# Fitting a nanobody to a HEAT-like repeat protein

A leucine on one of the target's helices sits where two nanobody loops meet, with alanines beside it and charged residues nearby. The target is a PBS lyase HEAT-like repeat-containing protein from Methanocella conradii, possibly a single domain of it.

Target sequence: MQKDAPMEIRIMAIDALGEIGDSRAVEPLIELLKSDDYLYVRKRAAYTLYLFLKMEGLSDALRQKIMSHWRSWYLT

Starting nanobody: QVQLQESGGGLVQAGGSLRLSCAASGNISILVVMGWYRQAPGKEREFVAAINRKGRTYYADSVKGRFTISRDNAKNTVYLQMNSLKPEDTAVYYCASVLGLYWGQGTQVTVSS

Predicted structure:
Amino acid sequence: MQKDAPMEIRIMAIDALGEIGDSRAVEPLIELLKSDDYLYVRKRAAYTLYLFLKMEGLSDALRQKIMSHWRSWYLT
Amino acid sequence: QVQLQESGGGLVQAGGSLRLSCAASGNISILVVMGWYRQAPGKEREFVAAINRKGRTYYADSVKGRFTISRDNAKNTVYLQMNSLKPEDTAVYYCASVLGLYWGQGTQVTVSS
Repeated sequence: MQKDAPMEIRIMAIDALGEIGDSRAVEPLIELLKSDDYLYVRKRAAYTLYLFLKMEGLSDALRQKIMSHWRSWYLT
Repeated sequence: QVQLQESGGGLVQAGGSLRLSCAASGNISILVVMGWYRQAPGKEREFVAAINRKGRTYYADSVKGRFTISRDNAKNTVYLQMNSLKPEDTAVYYCASVLGLYWGQGTQVTVSS
């Protein structure tokens, strides 16, 4: 039934995390990229992770974590 | 590093009310949309309600009109006011961010007929 919040709510939260730019959002965004049932939610998470990659100050560990998931997903 | 702690669960007769609280601590800036979920015995977890930073609310159809989510940003606390409770509302209620990274441990709500 409704195991997760509706797609529109999840999209809104993803966009807000990208606007805030707090790198602690990277982990949940990667999880959405890997496992959300809806392609549109996964695409929005991927785009938002791309925005984090453009940030100054993102740690090397987080950058590598994003790259390991984002590049593979985005190119398919 | 966010901690969420639920409280306010308990046993209540059908038709009664309960108010759940979820206190957030730690780095709360990423708690942009908070929600309540529930899981009844033998069933999958289901979404109940969510609220964003500006106070816009969202509800599952099964609780619309009976449950009200609210937040007090000064106290970093989210509430779920549950009215007109039915036995089918019996579940463990979890506070969580709607993107799923941060979850409370749950609080039991039992509605007896």

Numbering runs sequentially along each chain, without an antibody scheme. That leucine is the target's Leu17, which the starting nanobody touches with CDR1 and CDR3, while its framework meets the target's N-terminal loop. All structures are computed, and each binding change comes from a model's assessment of the predicted interface, not from experiment.

Mutations are always in the nanobody, and each design is compared with its parent, the best design so far.

## 1. V32I/L99N/L101F

Val32 in CDR1 rests on the target's Ala13, Ala16 and Leu17. In CDR3, Leu99 lies against the target's Arg10, Ala13, Ile14, Leu17 and Leu32, and Leu101 meets Pro28. Predicted binding is much weaker, and the model cannot place the nanobody reliably. Polar asparagine may suit this greasy patch poorly, but either enlarged side chain could also be responsible.

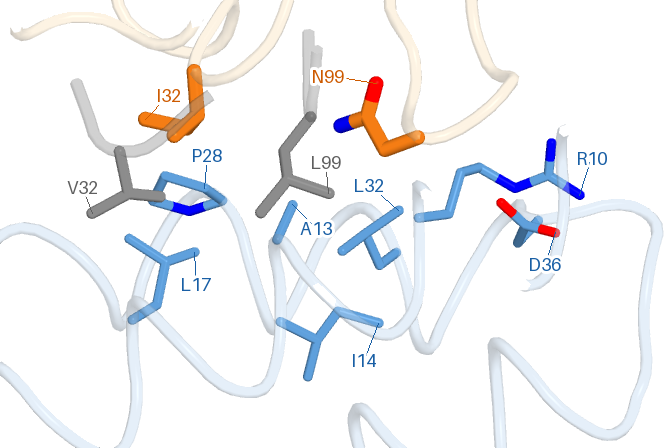
L99N and V32I near the target's Ala13, Leu17 and Leu32, with old side chains gray, new ones orange and target residues blue. These views use one predicted model apiece and draw its polar contacts as dashes; some don't hold up in repeat predictions, and the text doesn't count them.

## 2. N27G/L99I/G100M

Asn27 hydrogen-bonds to the target's Arg24, Leu99 covers the patch around Leu17, and Gly100 has no steady partner. Predicted affinity increases, making this the new parent.

Met100 reaches the target's Leu17, Arg24, Ala25 and Pro28. Ile99 keeps the leucine's partners except Ile14, and Gly27 bonds to Arg24 through its backbone, though Ser29 loses its hydrogen bond to the target's Asp22. The added nonpolar packing is a plausible reason, but the mutations share the credit.

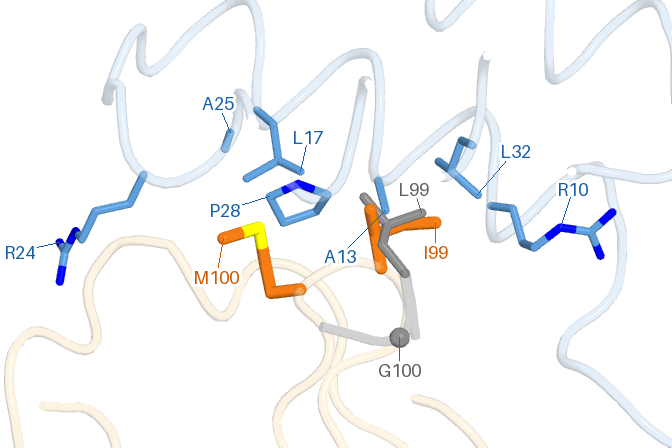
L99I and G100M beside the target's Leu17, Arg24, Pro28 and Leu32.

## 3. N52S

Asn52 in CDR2 only grazes the target's Met12. Predicted binding is essentially unchanged, so the parent stays. Serine sits more firmly against Met12, apparently to little effect.

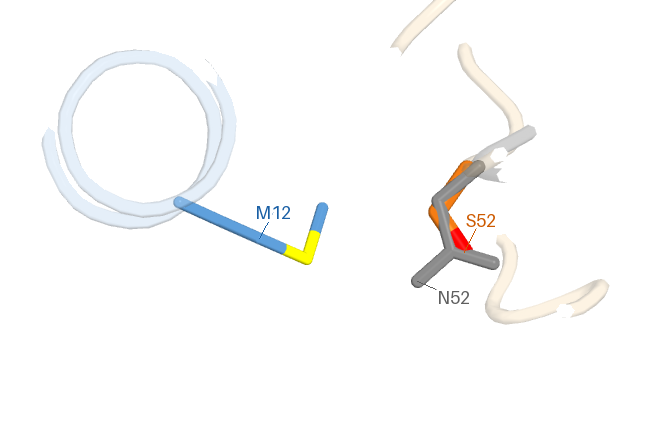
N52S next to the target's Met12.

## 4. N52D/R56N/L101I

Asn52 and Arg56 both brush the target's Met12, while Leu101 leans on Pro28. This design is expected to bind about as well as the parent and is not kept. Asp52 still skims Met12, Asn56 has no steady partner, and Ile101 preserves the Pro28 contact. These positions seem to have some latitude.

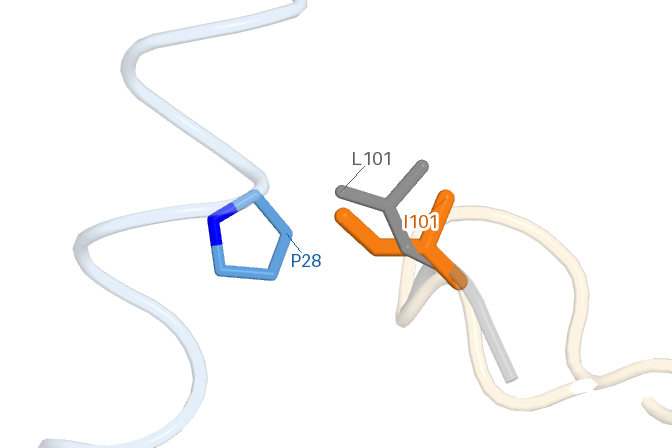
L101I beside the target's Pro28.

## 5. G27N/I30G/I99L

Gly27 bonds to the target's Arg24, Ile30 lies against Asp22 and Arg24, and Ile99 occupies the Leu17 patch. Predicted affinity decreases.

Asn27 keeps the backbone bond and Leu99 regains Ile14, but Gly30 hardly reaches the target. The nanobody's Val32, Val98 and Met100 also lose Ala13, Ala5 and Pro28, respectively, despite some new contacts elsewhere. Removing the side chain at 30 may loosen the fit, though it is not tested alone.

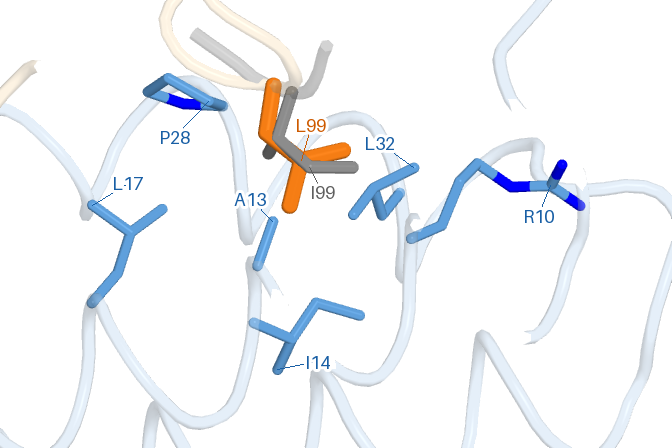
I99L among the target's Arg10, Ile14, Leu17 and Leu32.

## 6. V32E

Val32 sits on the target's Ala13, Ala16 and Leu17. The mutant is expected to be a far weaker binder, and no dependable pose emerges. Glutamate is longer and charged, and this nonpolar surface probably offers neither room nor compensation for burying it.

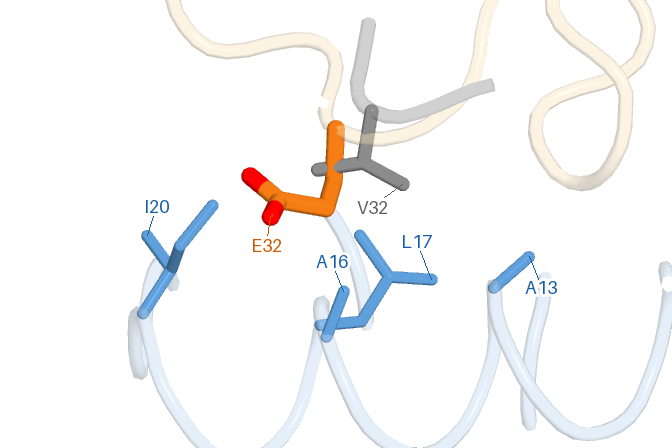
V32E facing the target's Ala13, Ala16, Leu17 and Ile20.

## 7. S29Q/R56I

Ser29 lightly touches the target's Ile20, Asp22 and Arg24, and Arg56 grazes Met12. Predicted binding is stronger, and both mutations carry forward.

Gln29 only brushes Ile20, and Ile56 skims Ile9 and Met12. The nanobody's Tyr58 gains the target's Pro6, while Gly27 loses its bond to Arg24. Isoleucine may suit its nonpolar neighbors better than arginine does, but such light contacts explain little.

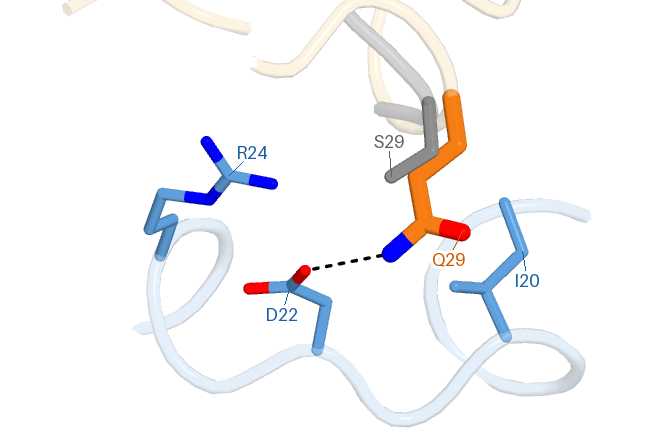
S29Q near the target's Ile20, Asp22 and Arg24.

## 8. Y59Q/V98G

Tyr59 barely reaches the target's Gln2, and Val98 rests on Ala5. Predicted affinity decreases sharply, leaving no trustworthy pose. Glycine removes a nonpolar side chain and could make CDR3 floppier, although losing the tyrosine may matter too.

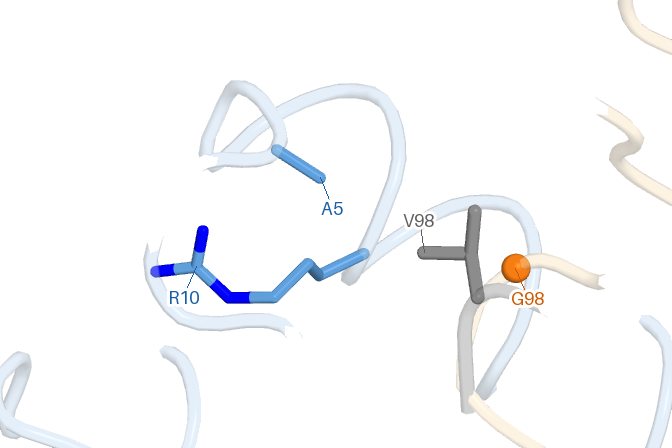
V98G near the target's Ala5 and Arg10.

## 9. K54R

Lys54 in CDR2 has no steady contact with the target. Predicted affinity holds level, and the parent is retained. Arginine finds no partner either, as might be expected when the same charge stays away from the interface.

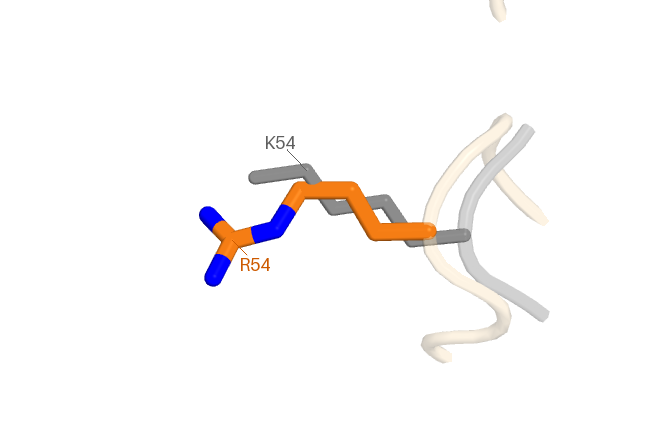
K54R, with no target residue close enough to draw.

## 10. G27W/M100K

Gly27 now only grazes the target's Arg24, while Met100 spans Leu17, Arg24, Ala25 and Pro28. Predicted binding is far weaker.

Trp27 lies against Arg24, but Lys100 leaves the methionine's site and forms a salt bridge with the target's Asp4. The nanobody's Ile30 loses Asp22 and Arg24, suggesting a shifted pose. Lysine's charge may be unwelcome beside Leu17 and Arg24, or the bulky tryptophan may drive the shift.

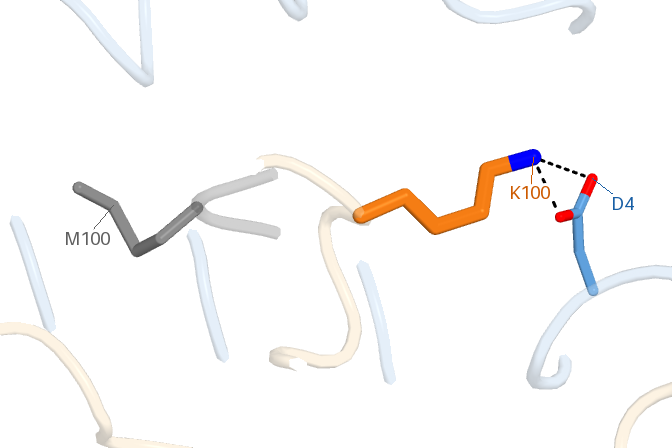
M100K and the target's Asp4, with the old binder laid onto the new pose.

## 11. I30L/N52S/I99L

Ile30 contacts the target's Leu17, Asp22 and Arg24, Asn52 skims Ile9 and Met12, and Ile99 covers the Leu17 patch. This design is expected to be a weaker binder.

Leu30 loses Leu17, Ser52 grazes Met12, and Leu99 adds Ile14. The nanobody's Val33 and Tyr58 lose Ile9 and Pro6, respectively. Since N52S made little difference earlier, suspicion falls on the leucines, whose different branching may alter the fit.

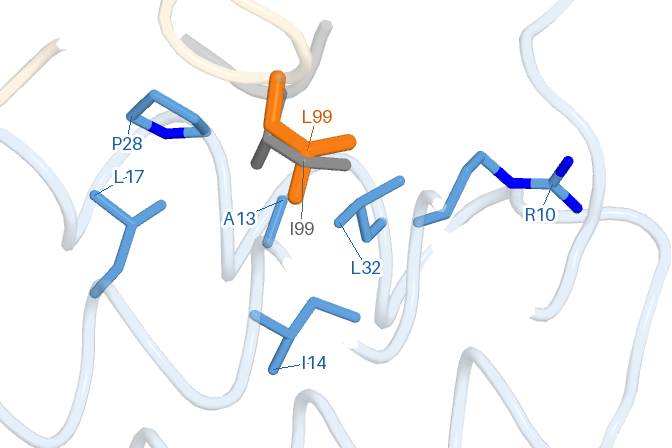
I99L against the target's Ala13, Ile14, Leu17 and Leu32.

## 12. M100L

Met100 stretches across the target's Leu17, Arg24, Ala25 and Pro28. With leucine there, predicted affinity decreases.

Leu100 holds Leu17 and Pro28 but misses Arg24 and Ala25. Farther away, the nanobody's Glu44 loses its salt bridge to Lys3, and Phe47 its backbone bond to Gln2. Being hydrophobic is apparently not enough here: methionine's longer, flexible chain seems to fit better.

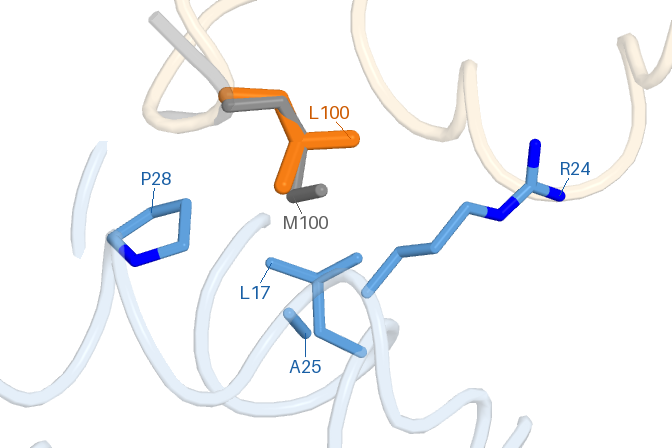
M100L beside the target's Leu17, Arg24, Ala25 and Pro28.

## 13. G27T/I30T/A50S

Gly27 brushes the target's Arg24, Ile30 lies on Leu17, Asp22 and Arg24, and Ala50 grazes Ile9. The result is expected to be a much weaker binder, with its placement uncertain. Each mutation adds a hydroxyl group, which could be costly beside Leu17 or Ile9, but their effects cannot be separated.

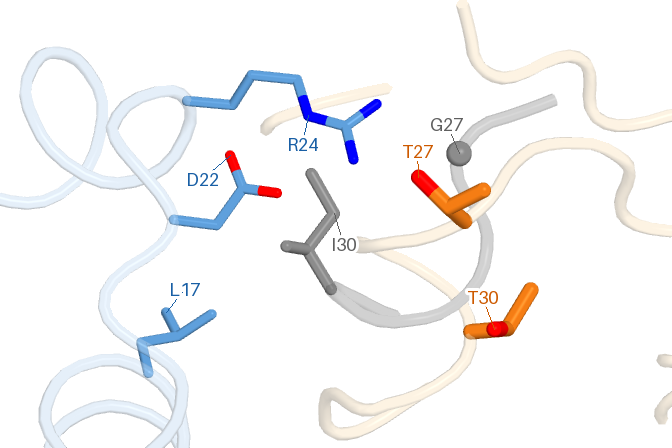
I30T and G27T near the target's Leu17, Asp22 and Arg24, with the variant laid onto the parent's pose.

## 14. Q29P/Y58G

Gln29 just reaches the target's Ile20, and Tyr58 lies across Pro6, Glu8 and Ile9. Predicted binding is weaker.

Pro29 and the neighboring Leu31 settle on Ile20, but Ile30 loses its packing on Leu17, Asp22 and Arg24. Gly58 retains only a light touch on Ile9. Proline may reshape CDR1, and glycine may leave too little at 58.

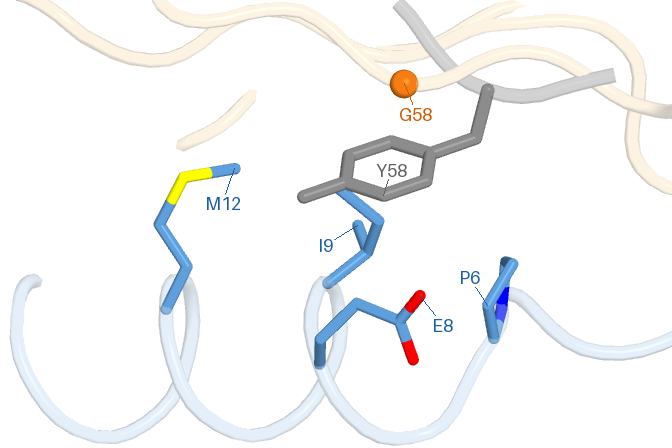
Y58G near the target's Pro6, Glu8, Ile9 and Met12.

## 15. Q29M/V32F/Y58F

Gln29 skims the target's Ile20, Val32 sits on Ala13, Ala16 and Leu17, and Tyr58 covers Pro6, Glu8 and Ile9. Predicted affinity decreases steeply, and the model settles on no convincing pose. A ring at 32 may be too large to fit against the helix, though the other mutations could contribute.

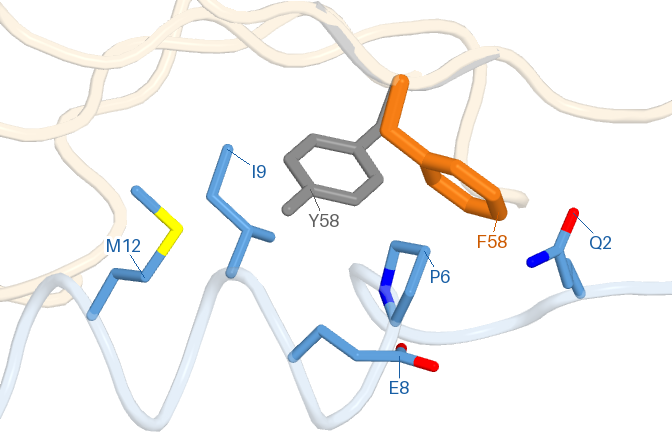
Y58F near the target's Pro6, Glu8 and Ile9, overlaid on the parent's pose.

## 16. V32L

Val32, on the target's Ala13, Ala16 and Leu17, gains one carbon and stays nonpolar. Predicted binding is much weaker, with no reliable pose. This points to size and shape as the constraint, consistent with the designs carrying isoleucine, glutamate or phenylalanine here, all larger than valine.

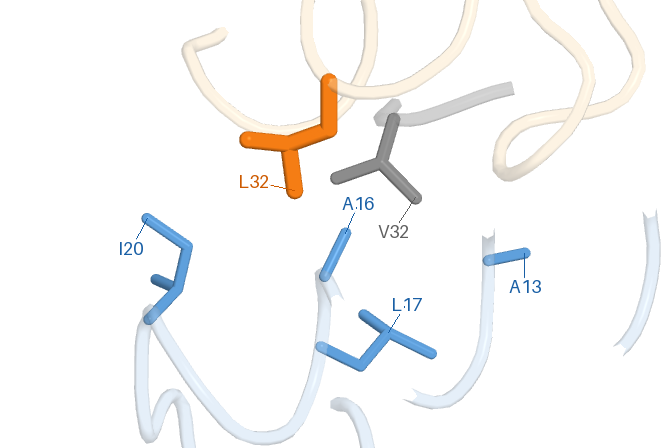
V32L facing the target's Ala13, Ala16, Leu17 and Ile20.

## 17. Q29H/Y58I/I99L

Gln29 grazes the target's Ile20, Tyr58 rests on Pro6, Glu8 and Ile9, and Ile99 meets Arg10, Ala13, Leu17 and Leu32. A far weaker binder is expected, and its position is unresolved, so contacts offer no explanation. Every return to Leu99 has accompanied a predicted loss, but always alongside other mutations.

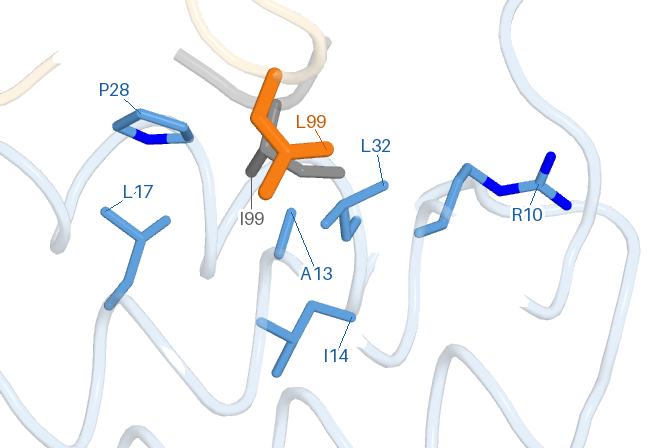
I99L near the target's Arg10, Ala13, Leu17 and Leu32.

## 18. Y58S

Tyr58 spreads its ring over the target's Pro6, Glu8 and Ile9. Predicted affinity increases, and the serine is kept.

Ser58 retains Pro6 and Ile9 while giving up Glu8. A small side chain may let CDR2 settle more comfortably, though the contacts alone do not show why. Glycine, tried only with Q29P, did not maintain that packing.

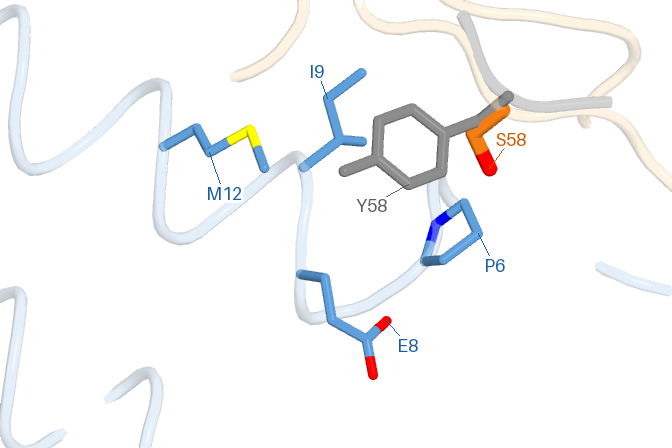
Y58S beside the target's Pro6, Glu8, Ile9 and Met12.

## What the target wants

The best design carries N27G/S29Q/R56I/Y58S/L99I/G100M. Its predicted binding is much stronger than the starting nanobody's, with moderate confidence in the modelled interface.

Final nanobody: QVQLQESGGGLVQAGGSLRLSCAASGGIQILVVMGWYRQAPGKEREFVAAINRKGITSYADSVKGRFTISRDNAKNTVYLQMNSLKPEDTAVYYCASVIMLYWGQGTQVTVSS

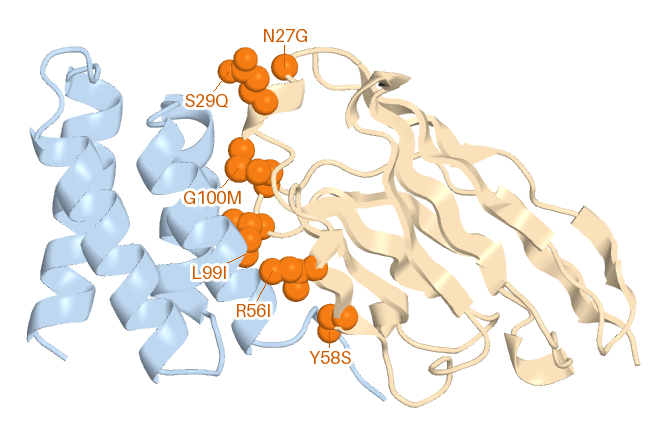
The final complex, with the target pale blue, the nanobody pale orange and side chains that differ from the start shown as orange spheres.

The predictions favor closely fitted nonpolar side chains around the target's Leu17. Single mutations give the clearest evidence, supporting compact valine at nanobody position 32 against Ala13 and Ala16, and flexible methionine at 100 reaching Arg24, Ala25 and Pro28. Isoleucines at 30 and 99 complete this cluster, though their support comes from combined mutations.

Around the target's Pro6, Ile9 and Met12, the model prefers serine to tyrosine at nanobody position 58, with Val33, Ala50 and Ile56 supplying nonpolar contact. The nanobody's Glu44, Phe47 and Val98 hold the target's N-terminal loop, while positions 52 and 54 appear tolerant of the substitutions tried.

The predictions argue against anything larger or charged at 32, against leucine at 100 and, less certainly, against charge at 100 or smaller side chains at 30 and 98.